A surface made mostly of loops poses an awkward chemical problem. At this site on a halocyanin domain-containing protein from Halobacteria, serines, an asparagine and a histidine lie among leucines and isoleucines. A binder has to cover the greasy side chains while still offering partners to the polar groups it takes away from water.

The target sequence: MEMSRRQILAGSGVALIGSIAGCLGGDDATGSDGNGGDTPTDEETDGNNSGNQEVADYLSEIANYDGINDRTDEGSVTVRNGAVDGAGQQFVFDPAAIRVSLGTDVTWEWVDSNSHSVTAEDETFDSSLISGEGETWAYTFDEPGTYLYYCIAHRALEQKGAIVVE

The starting binder, a 116-residue nanobody: EVQLVESGGGLVQAGGSLRLSCAASGSISSFYIVGWYRQAPGKQRVVVASIFSDGRIHYSNSVKGRFTISRDNAKNTVYLQMNSLKPEDTAVYYCWLMSYSGTDYWGQGTQVTVSS

A model of the two together, with the target as the first chain:
Amino acid sequence: MEMSRRQILAGSGVALIGSIAGCLGGDDATGSDGNGGDTPTDEETDGNNSGNQEVADYLSEIANYDGINDRTDEGSVTVRNGAVDGAGQQFVFDPAAIRVSLGTDVTWEWVDSNSHSVTAEDETFDSSLISGEGETWAYTFDEPGTYLYYCIAHRALEQKGAIVVE
Amino acid sequence: EVQLVESGGGLVQAGGSLRLSCAASGSISSFYIVGWYRQAPGKQRVVVASIFSDGRIHYSNSVKGRFTISRDNAKNTVYLQMNSLKPEDTAVYYCWLMSYSGTDYWGQGTQVTVSS
Repeated sequence: MEMSRRQILAGSGVALIGSIAGCLGGDDATGSDGNGGDTPTDEETDGNNSGNQEVADYLSEIANYDGINDRTDEGSVTVRNGAVDGAGQQFVFDPAAIRVSLGTDVTWEWVDSNSHSVTAEDETFDSSLISGEGETWAYTFDEPGTYLYYCIAHRALEQKGAIVVE
Repeated sequence: EVQLVESGGGLVQAGGSLRLSCAASGSISSFYIVGWYRQAPGKQRVVVASIFSDGRIHYSNSVKGRFTISRDNAKNTVYLQMNSLKPEDTAVYYCWLMSYSGTDYWGQGTQVTVSS
């Protein structure tokens, strides 16, 4: 567990930062590489940083969320709709979060007999409610961004997912 | 367990009207969503109209302005008034309820056929 463990410290907004040159020993000058470990308080381009934090916030109560699953090497990806996770929680999207490249076809497959939808929070896409095990709905992601989505029927039961498109 | 019985389907000419009814064997006011789905030949079964417990009503784009969903909690009945019917509305229409725990309840369906 490399740099990410140390990145959860609250950023100190200390305006009184000592001199940049001649740091007197002891300071954690190389504790992190000081590179891709973006500080959560920096106002950088909101693409990656906003997307990663936005997904983590959105899926914070989702038991089968354990990070964004990288599928950028695949031209098509299937997400199971209405799955049961390893703890027995019903009505999940599996995987809960994926990262895909521009132009990737994502297909949701209904794996139970319940009504589900794939509905974007920003209204970019909406399958409507569909019912039937084995039914599918697909969307091709042509614009980069973070797409938070949910099932209209089961949103209160935390049926939520995310697609990060790069 | 709730039982749902649809009625009011049938054959109608384009431009005509039908009113579907769904009688529930239990209280519909205790459900999170009440609504109607339809399934046309060779198509997926999809929502047409729904009423949420907070009063929100949603219509699919294909029926907005032509169909009206309503409910009568005292009679445990859900209605779908279908006006200006088109051949594309030909389908089996299903009454549907969803509990707060996410459980779906379905009727057996009623056929609506719109001839040109």

Residues are numbered sequentially along each chain, without an antibody numbering scheme. Every structure here is a model, and every effect on binding is computed from those models rather than measured.

At the outset, the nanobody uses both its framework and its three CDR loops. Framework residues lie along the target's Leu129 to Ser131 stretch and reach Glu135 and Thr136, the CDRs meet target residues Ile152 to His154, and both contribute around the target's Ser115. Each step is compared with the parent sequence, meaning the best design up to that point.

Problem: What does D104L, which swaps an acid for a hydrocarbon in CDR3, do to binding?

Solution: It is strongly disfavored by the calculation. The binder's Asp104 hydrogen-bonds to both the backbone and the side chain of the target's Ser115. Leucine is similar in size but its side chain can make neither bond, which may be why the model no longer places the nanobody reliably. The parent sequence stays.

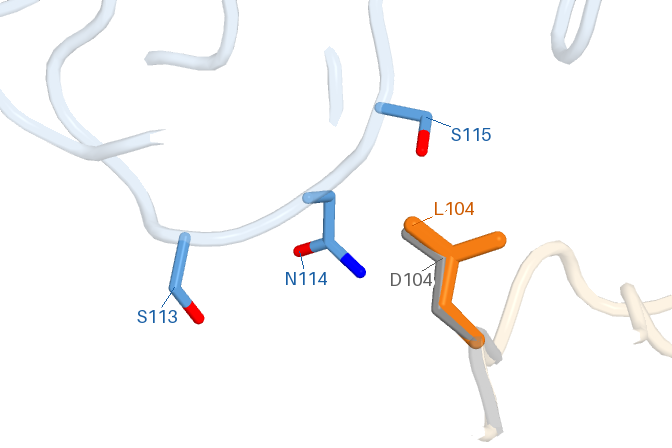
D104L beside target residues Ser113, Asn114 and Ser115, with the old side chain in gray, the new one in orange and the target's residues in blue. Here and below, any dashes link polar atoms that lie close in one sampled model; a bond that most other predictions lack is treated as absent in the text.

Problem: How does F52L, trading an aromatic ring for a branched chain in CDR2, fare?

Solution: The result is a large predicted loss. The binder's Phe52 rests against the target's Ile152, and with leucine there the binding arrangement becomes uncertain. Both residues are hydrophobic, so the ring's broad, flat face seems to supply something that greasiness alone does not.

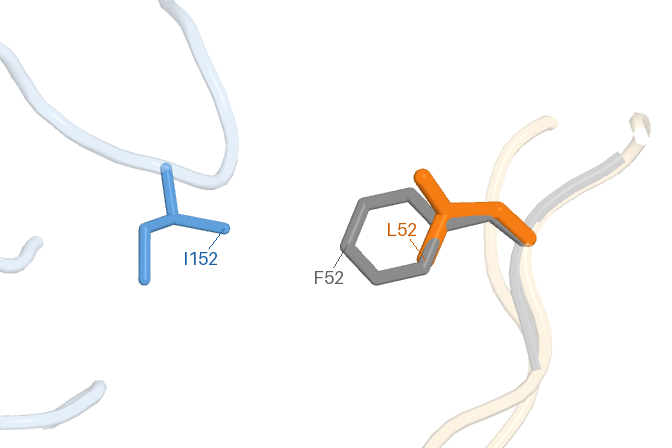
F52L next to the target's Ile152.

Problem: What happens with I33L+F52P, one mutation in CDR1 and one in CDR2?

Solution: The pair is predicted to weaken binding greatly. In the parent sequence, Ile33 and Phe52 cover the target's neighboring Ala153 and Ile152, respectively, while the variant has no dependable placement. Proline removes the ring and constrains the backbone, making it a plausible cause, but its effect cannot be separated from that of Leu33.

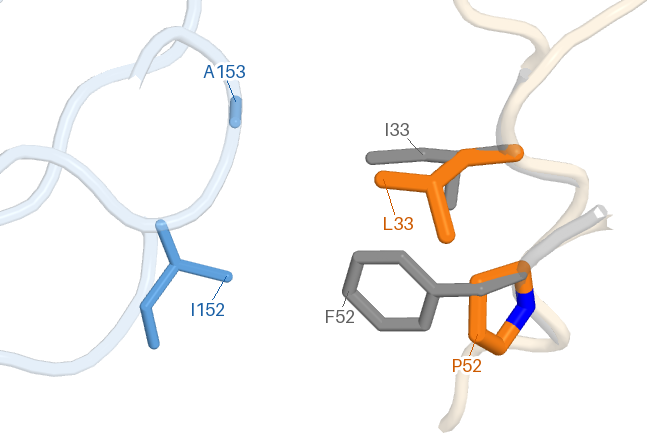
I33L+F52P with target residues Ile152 and Ala153.

Problem: And I33M+S101L, which puts a flexible side chain in CDR1 and a greasier one in CDR3?

Solution: This gives a large predicted gain. The binder's Met33 lies against the target's Ala153 just as isoleucine did, and Leu101, like the serine before it, only grazes the target's Phe91 and Leu157. Elsewhere, the binder's Tyr37 gains packing against the target's Ser115, Trp96 loses its contact with the target's Leu129, and Asp104 gives up its bond to the Ser115 side chain while keeping the one to the backbone.

These small shifts do not explain so large a gain, and neither mutation can be credited alone. Both are carried into the new parent sequence.

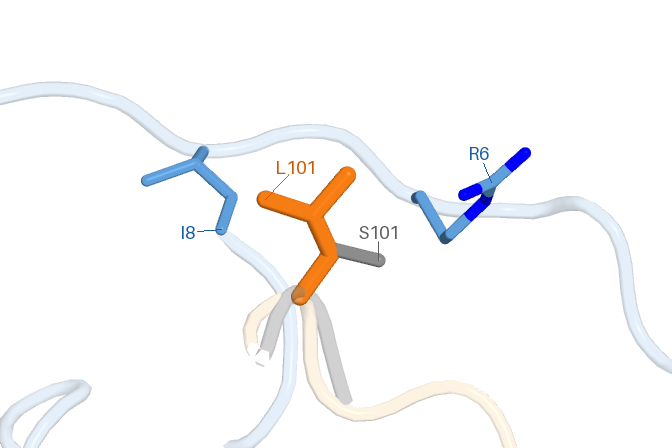
S101L with target residues Arg6 and Ile8.

Problem: What comes of changing two CDR3 residues with L101I+D104R?

Solution: The calculation strongly disfavors the combination, and the model cannot settle on a complex. The binder's Leu101 was only marginally in contact with the target, whereas Asp104 held the backbone of the target's Ser115. The charge reversal is therefore the likelier cause, though this step does not isolate it.

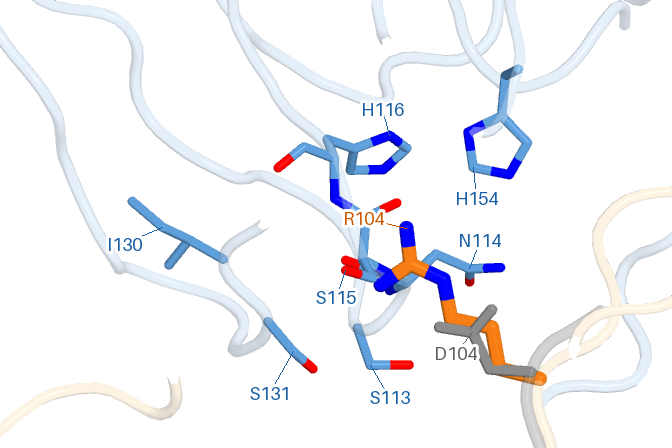
D104R among target residues including Asn114, Ser115, His116 and His154.

Problem: How does a large aromatic residue do at the same position, in D104W?

Solution: It brings a large predicted loss, with no trustworthy binding geometry. Tryptophan offers plenty of surface, but it lacks the carboxylate with which the binder's Asp104 accepts a hydrogen bond from the target's Ser115 backbone. Extra bulk appears to be no substitute for that bond.

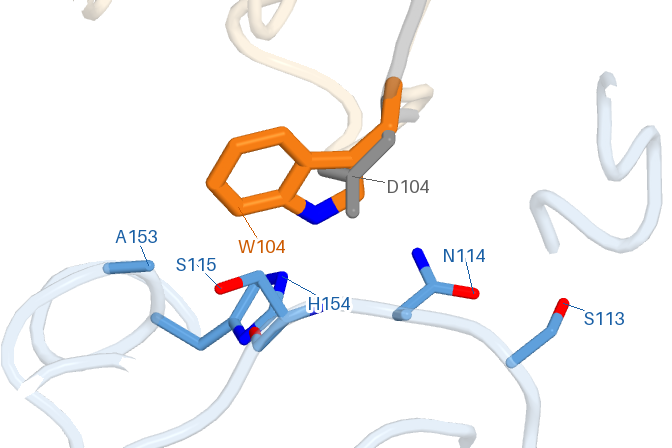
D104W near target residues Ser113 to Ser115, Ala153 and His154.

Problem: What is the effect of F52N+Y105F, which makes CDR2 more polar and removes a hydroxyl from CDR3?

Solution: Binding is predicted to weaken, plainly though not drastically. The binder's Asn52 fails to keep phenylalanine's contact with the target's Ile152, and the nanobody shifts position. Binder residue 105 has no consistent contact as either tyrosine or phenylalanine. Losing the ring at 52 is the natural explanation, in line with F52L, but Y105F may contribute.

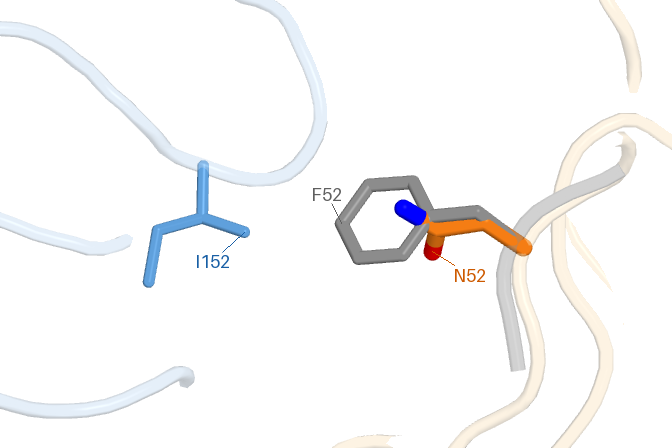
F52N beside the target's Ile152.

Problem: What does D104R do on its own?

Solution: It is strongly disfavored by the calculation. The bond from the binder's Asp104 to the target's Ser115 backbone needs an acceptor, and arginine's long, positive side chain offers donors. The model again finds no reliable placement, so this mutation is enough to produce a large loss without L101I.

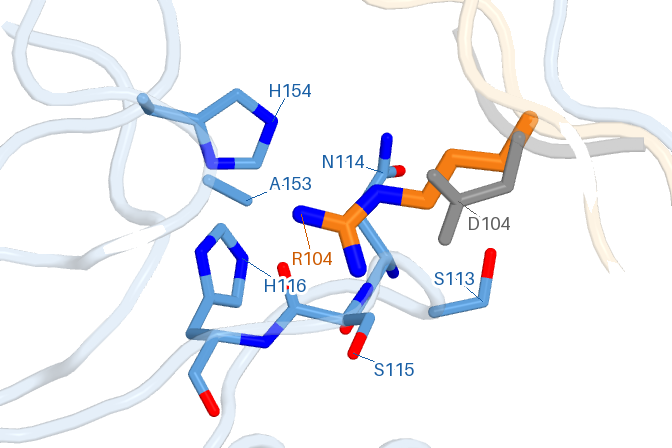
D104R with target residues Ser113 to His116, Ala153 and His154.

Problem: How does H58D, which adds a negative charge in CDR2, fare?

Solution: It is predicted to strengthen binding. Neither histidine nor aspartate at binder position 58 touches the target consistently, so the contacts do not explain the gain. An effect on the shape of CDR2 or on longer-range electrostatics is possible but unproven. Asp58 joins Met33 and Leu101 in the parent sequence.

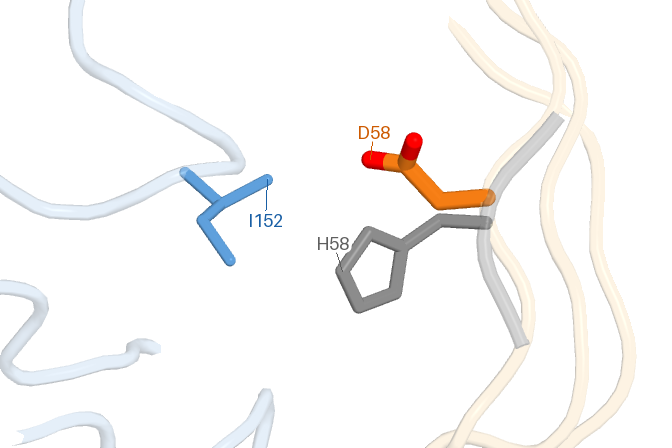
H58D and the target's Ile152.

Problem: What happens when G102H gives a CDR3 glycine a side chain?

Solution: The outcome is a large predicted loss. The binder's Gly102 hydrogen-bonds through its backbone to the target's His154. Histidine replaces that bond with packing against the target's Phe91, His154 and Leu157, and other binder contacts disappear: Tyr37 against the target's Ser115, Met98 against His154 and Asp104 against Asn114.

Glycine probably lets the loop bend or approach in a way that a side chain prevents. New contacts at the mutated residue can come at the expense of the wider fit.

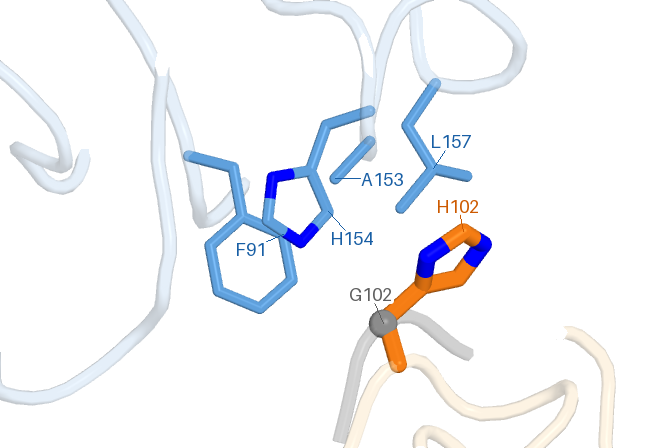
G102H among target residues Phe91, Ala153, His154 and Leu157.

Problem: What about M98L, an exchange of one hydrophobic residue for another in CDR3?

Solution: This mutation is favored by the calculation. The binder's Met98 touched the target's Ala153 and His154, while Leu98 touches only Ala153, and the binder's Met33 loses its own contact with that alanine. The gain therefore does not come from added contacts. Leucine, being more compact and less flexible, may simply sit better over the small methyl group. Leu98 is carried into the parent sequence.

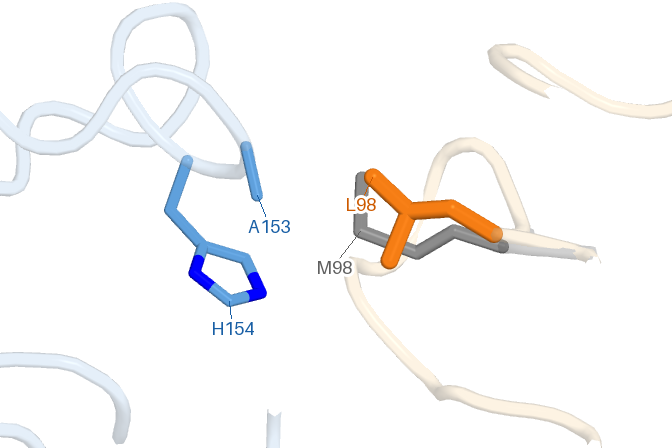
M98L with the target's Ala153 and His154.

Problem: How does L98V+D104Y, shrinking one CDR3 residue and enlarging another, turn out?

Solution: It is predicted to weaken binding sharply, and the nanobody adopts a different orientation. The binder's Val98 only brushes the target's Ile152 and Ala153. Tyr104 lies against the target's Ala156, leaving behind aspartate's packing against Asn114 and its bond to the Ser115 backbone. Valine may be too short, but earlier replacements of Asp104 were costly by themselves, so its share of the loss is unknown.

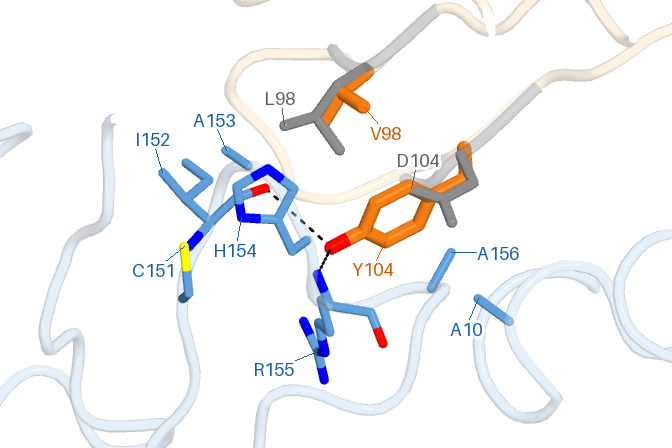
L98V+D104Y with target residues Cys151 to Ala156.

Problem: What does S30N, a modest polar change in CDR1, do?

Solution: The calculation is essentially indifferent to it. Neither serine nor asparagine at binder position 30 makes a lasting contact with the target, and a neutral result suits a residue away from the interface. The parent sequence keeps Ser30.

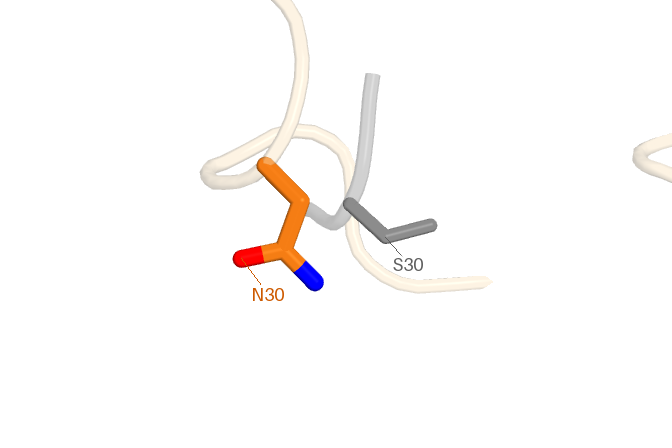
S30N, with no target residue close enough to be drawn.

Problem: How does a long, flexible, positive side chain fare in CDR3 with G102R?

Solution: It produces a large predicted loss. The backbone bond from the binder's Gly102 to the target's His154 gives way to a complex that the model cannot place with confidence. Arginine and histidine differ in shape and charge, so their shared result suggests that this turn has little tolerance for a side chain.

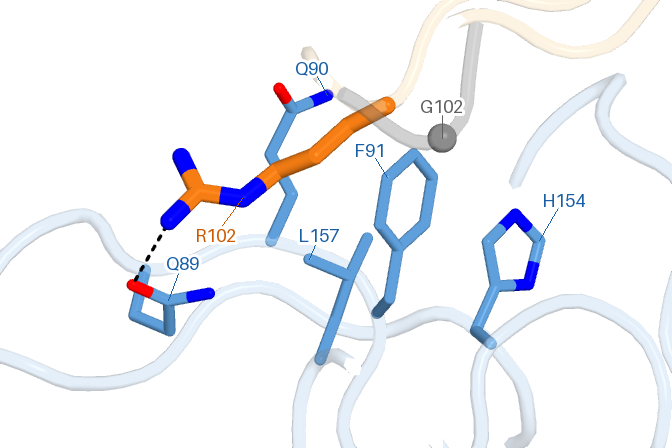
G102R near target residues Gln89, Gln90, Phe91, His154 and Leu157.

Problem: What follows from L98M+G102E, restoring methionine and adding an acid in CDR3?

Solution: The pair is heavily disfavored by the calculation. With the placement uncertain, neither the binder's contact from position 98 to the target's Ala153 nor its backbone bond to His154 can be counted on. This variant is the design from the H58D step plus G102E. That design formed a well-defined complex with Met98, which points to the glutamate as the main cause.

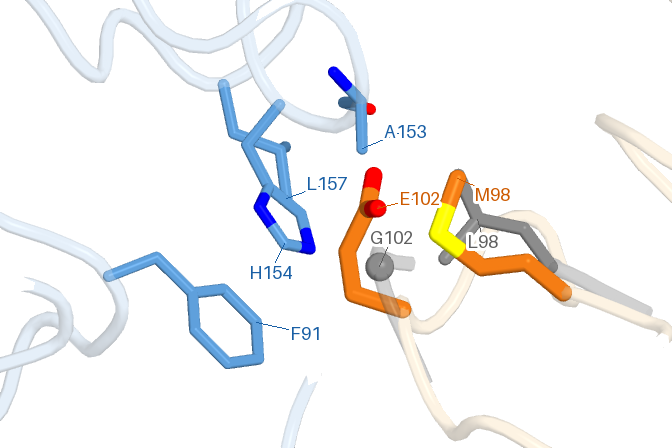
L98M+G102E with target residues Phe91, Ala153, His154 and Leu157.

Problem: What if D104G removes a CDR3 side chain altogether?

Solution: Binding is predicted to weaken greatly. The binder's Gly104 scarcely reaches the target's Asn114 and loses the bond to the Ser115 backbone. In the framework, the binder's Arg45 also loses a hydrogen bond to the target's Ser131. Since glycine adds no bulk, crowding cannot explain every loss at 104. The missing carboxylate is what they all share.

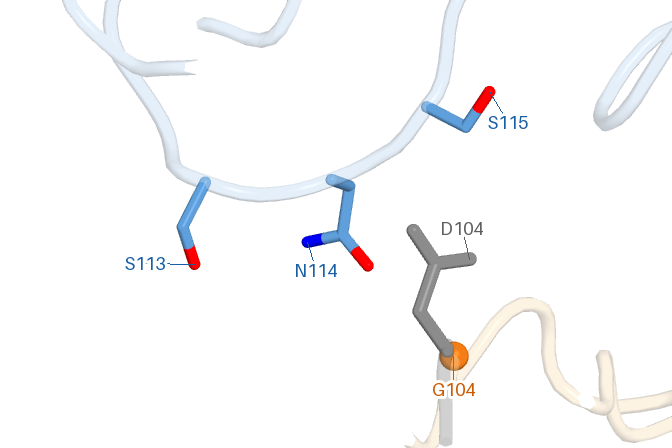
D104G beside target residues Ser113, Asn114 and Ser115.

Problem: How does Y100R+G102D, placing opposite charges in CDR3, fare?

Solution: It gives a large predicted loss and no reliable model of the complex. In the parent sequence, Tyr100 only skims the target's Leu157, while Gly102 makes the backbone bond to the target's His154. Replacing glycine fits the earlier pattern, although the effect of Arg100 is not separated out.

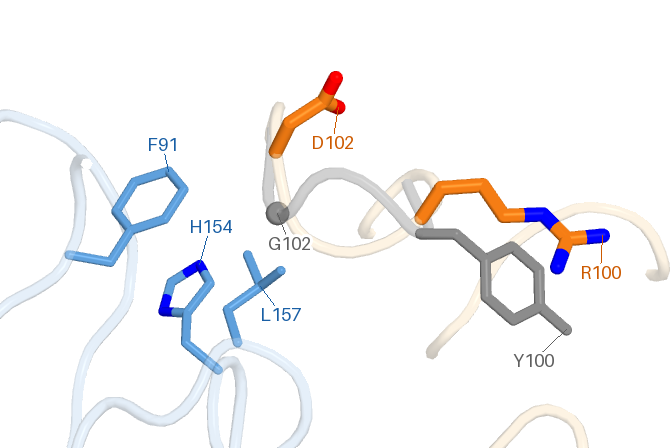
Y100R+G102D near target residues Phe91, His154 and Leu157.

The best design overall is I33M+H58D+M98L+S101L. It shows a large predicted gain over the starting nanobody, and its interface is modelled with confidence.

Its sequence: EVQLVESGGGLVQAGGSLRLSCAASGSISSFYMVGWYRQAPGKQRVVVASIFSDGRIDYSNSVKGRFTISRDNAKNTVYLQMNSLKPEDTAVYYCWLLSYLGTDYWGQGTQVTVSS

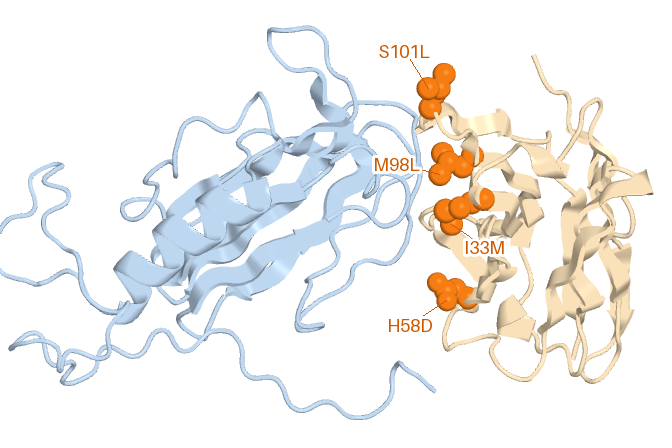
The whole final complex, with the target in pale blue, the binder in pale orange and the side chains that differ from the start as orange spheres.

For this target, the predictions favor a binder that combines precise hydrogen bonds with compact hydrophobic contacts. The framework supplies much of the modelled interface. Its Arg45 and Val47 pair backbone to backbone with the target's Ser131 and Leu129, and Trp106 also lies against Ser131. The binder's Tyr37 bonds to the target's Ser115 and covers Leu129, while Gln44 meets the target's Ile130 and bonds to Glu135 and Thr136. None of these framework residues was mutated, so their tolerance for change is unknown.

In the CDRs, the calculation favors aspartate at 104 for the target's Ser115 backbone, glycine at 102 for a backbone bond to His154, phenylalanine at 52 against Ile152, and leucine over methionine at 98 against Ala153. It also favors Asp58 and, as a pair, Met33 and Leu101, for reasons the contacts leave open. The changes it argues against are removing the carboxylate at 104, adding a side chain at 102, and giving up the aromatic ring at 52.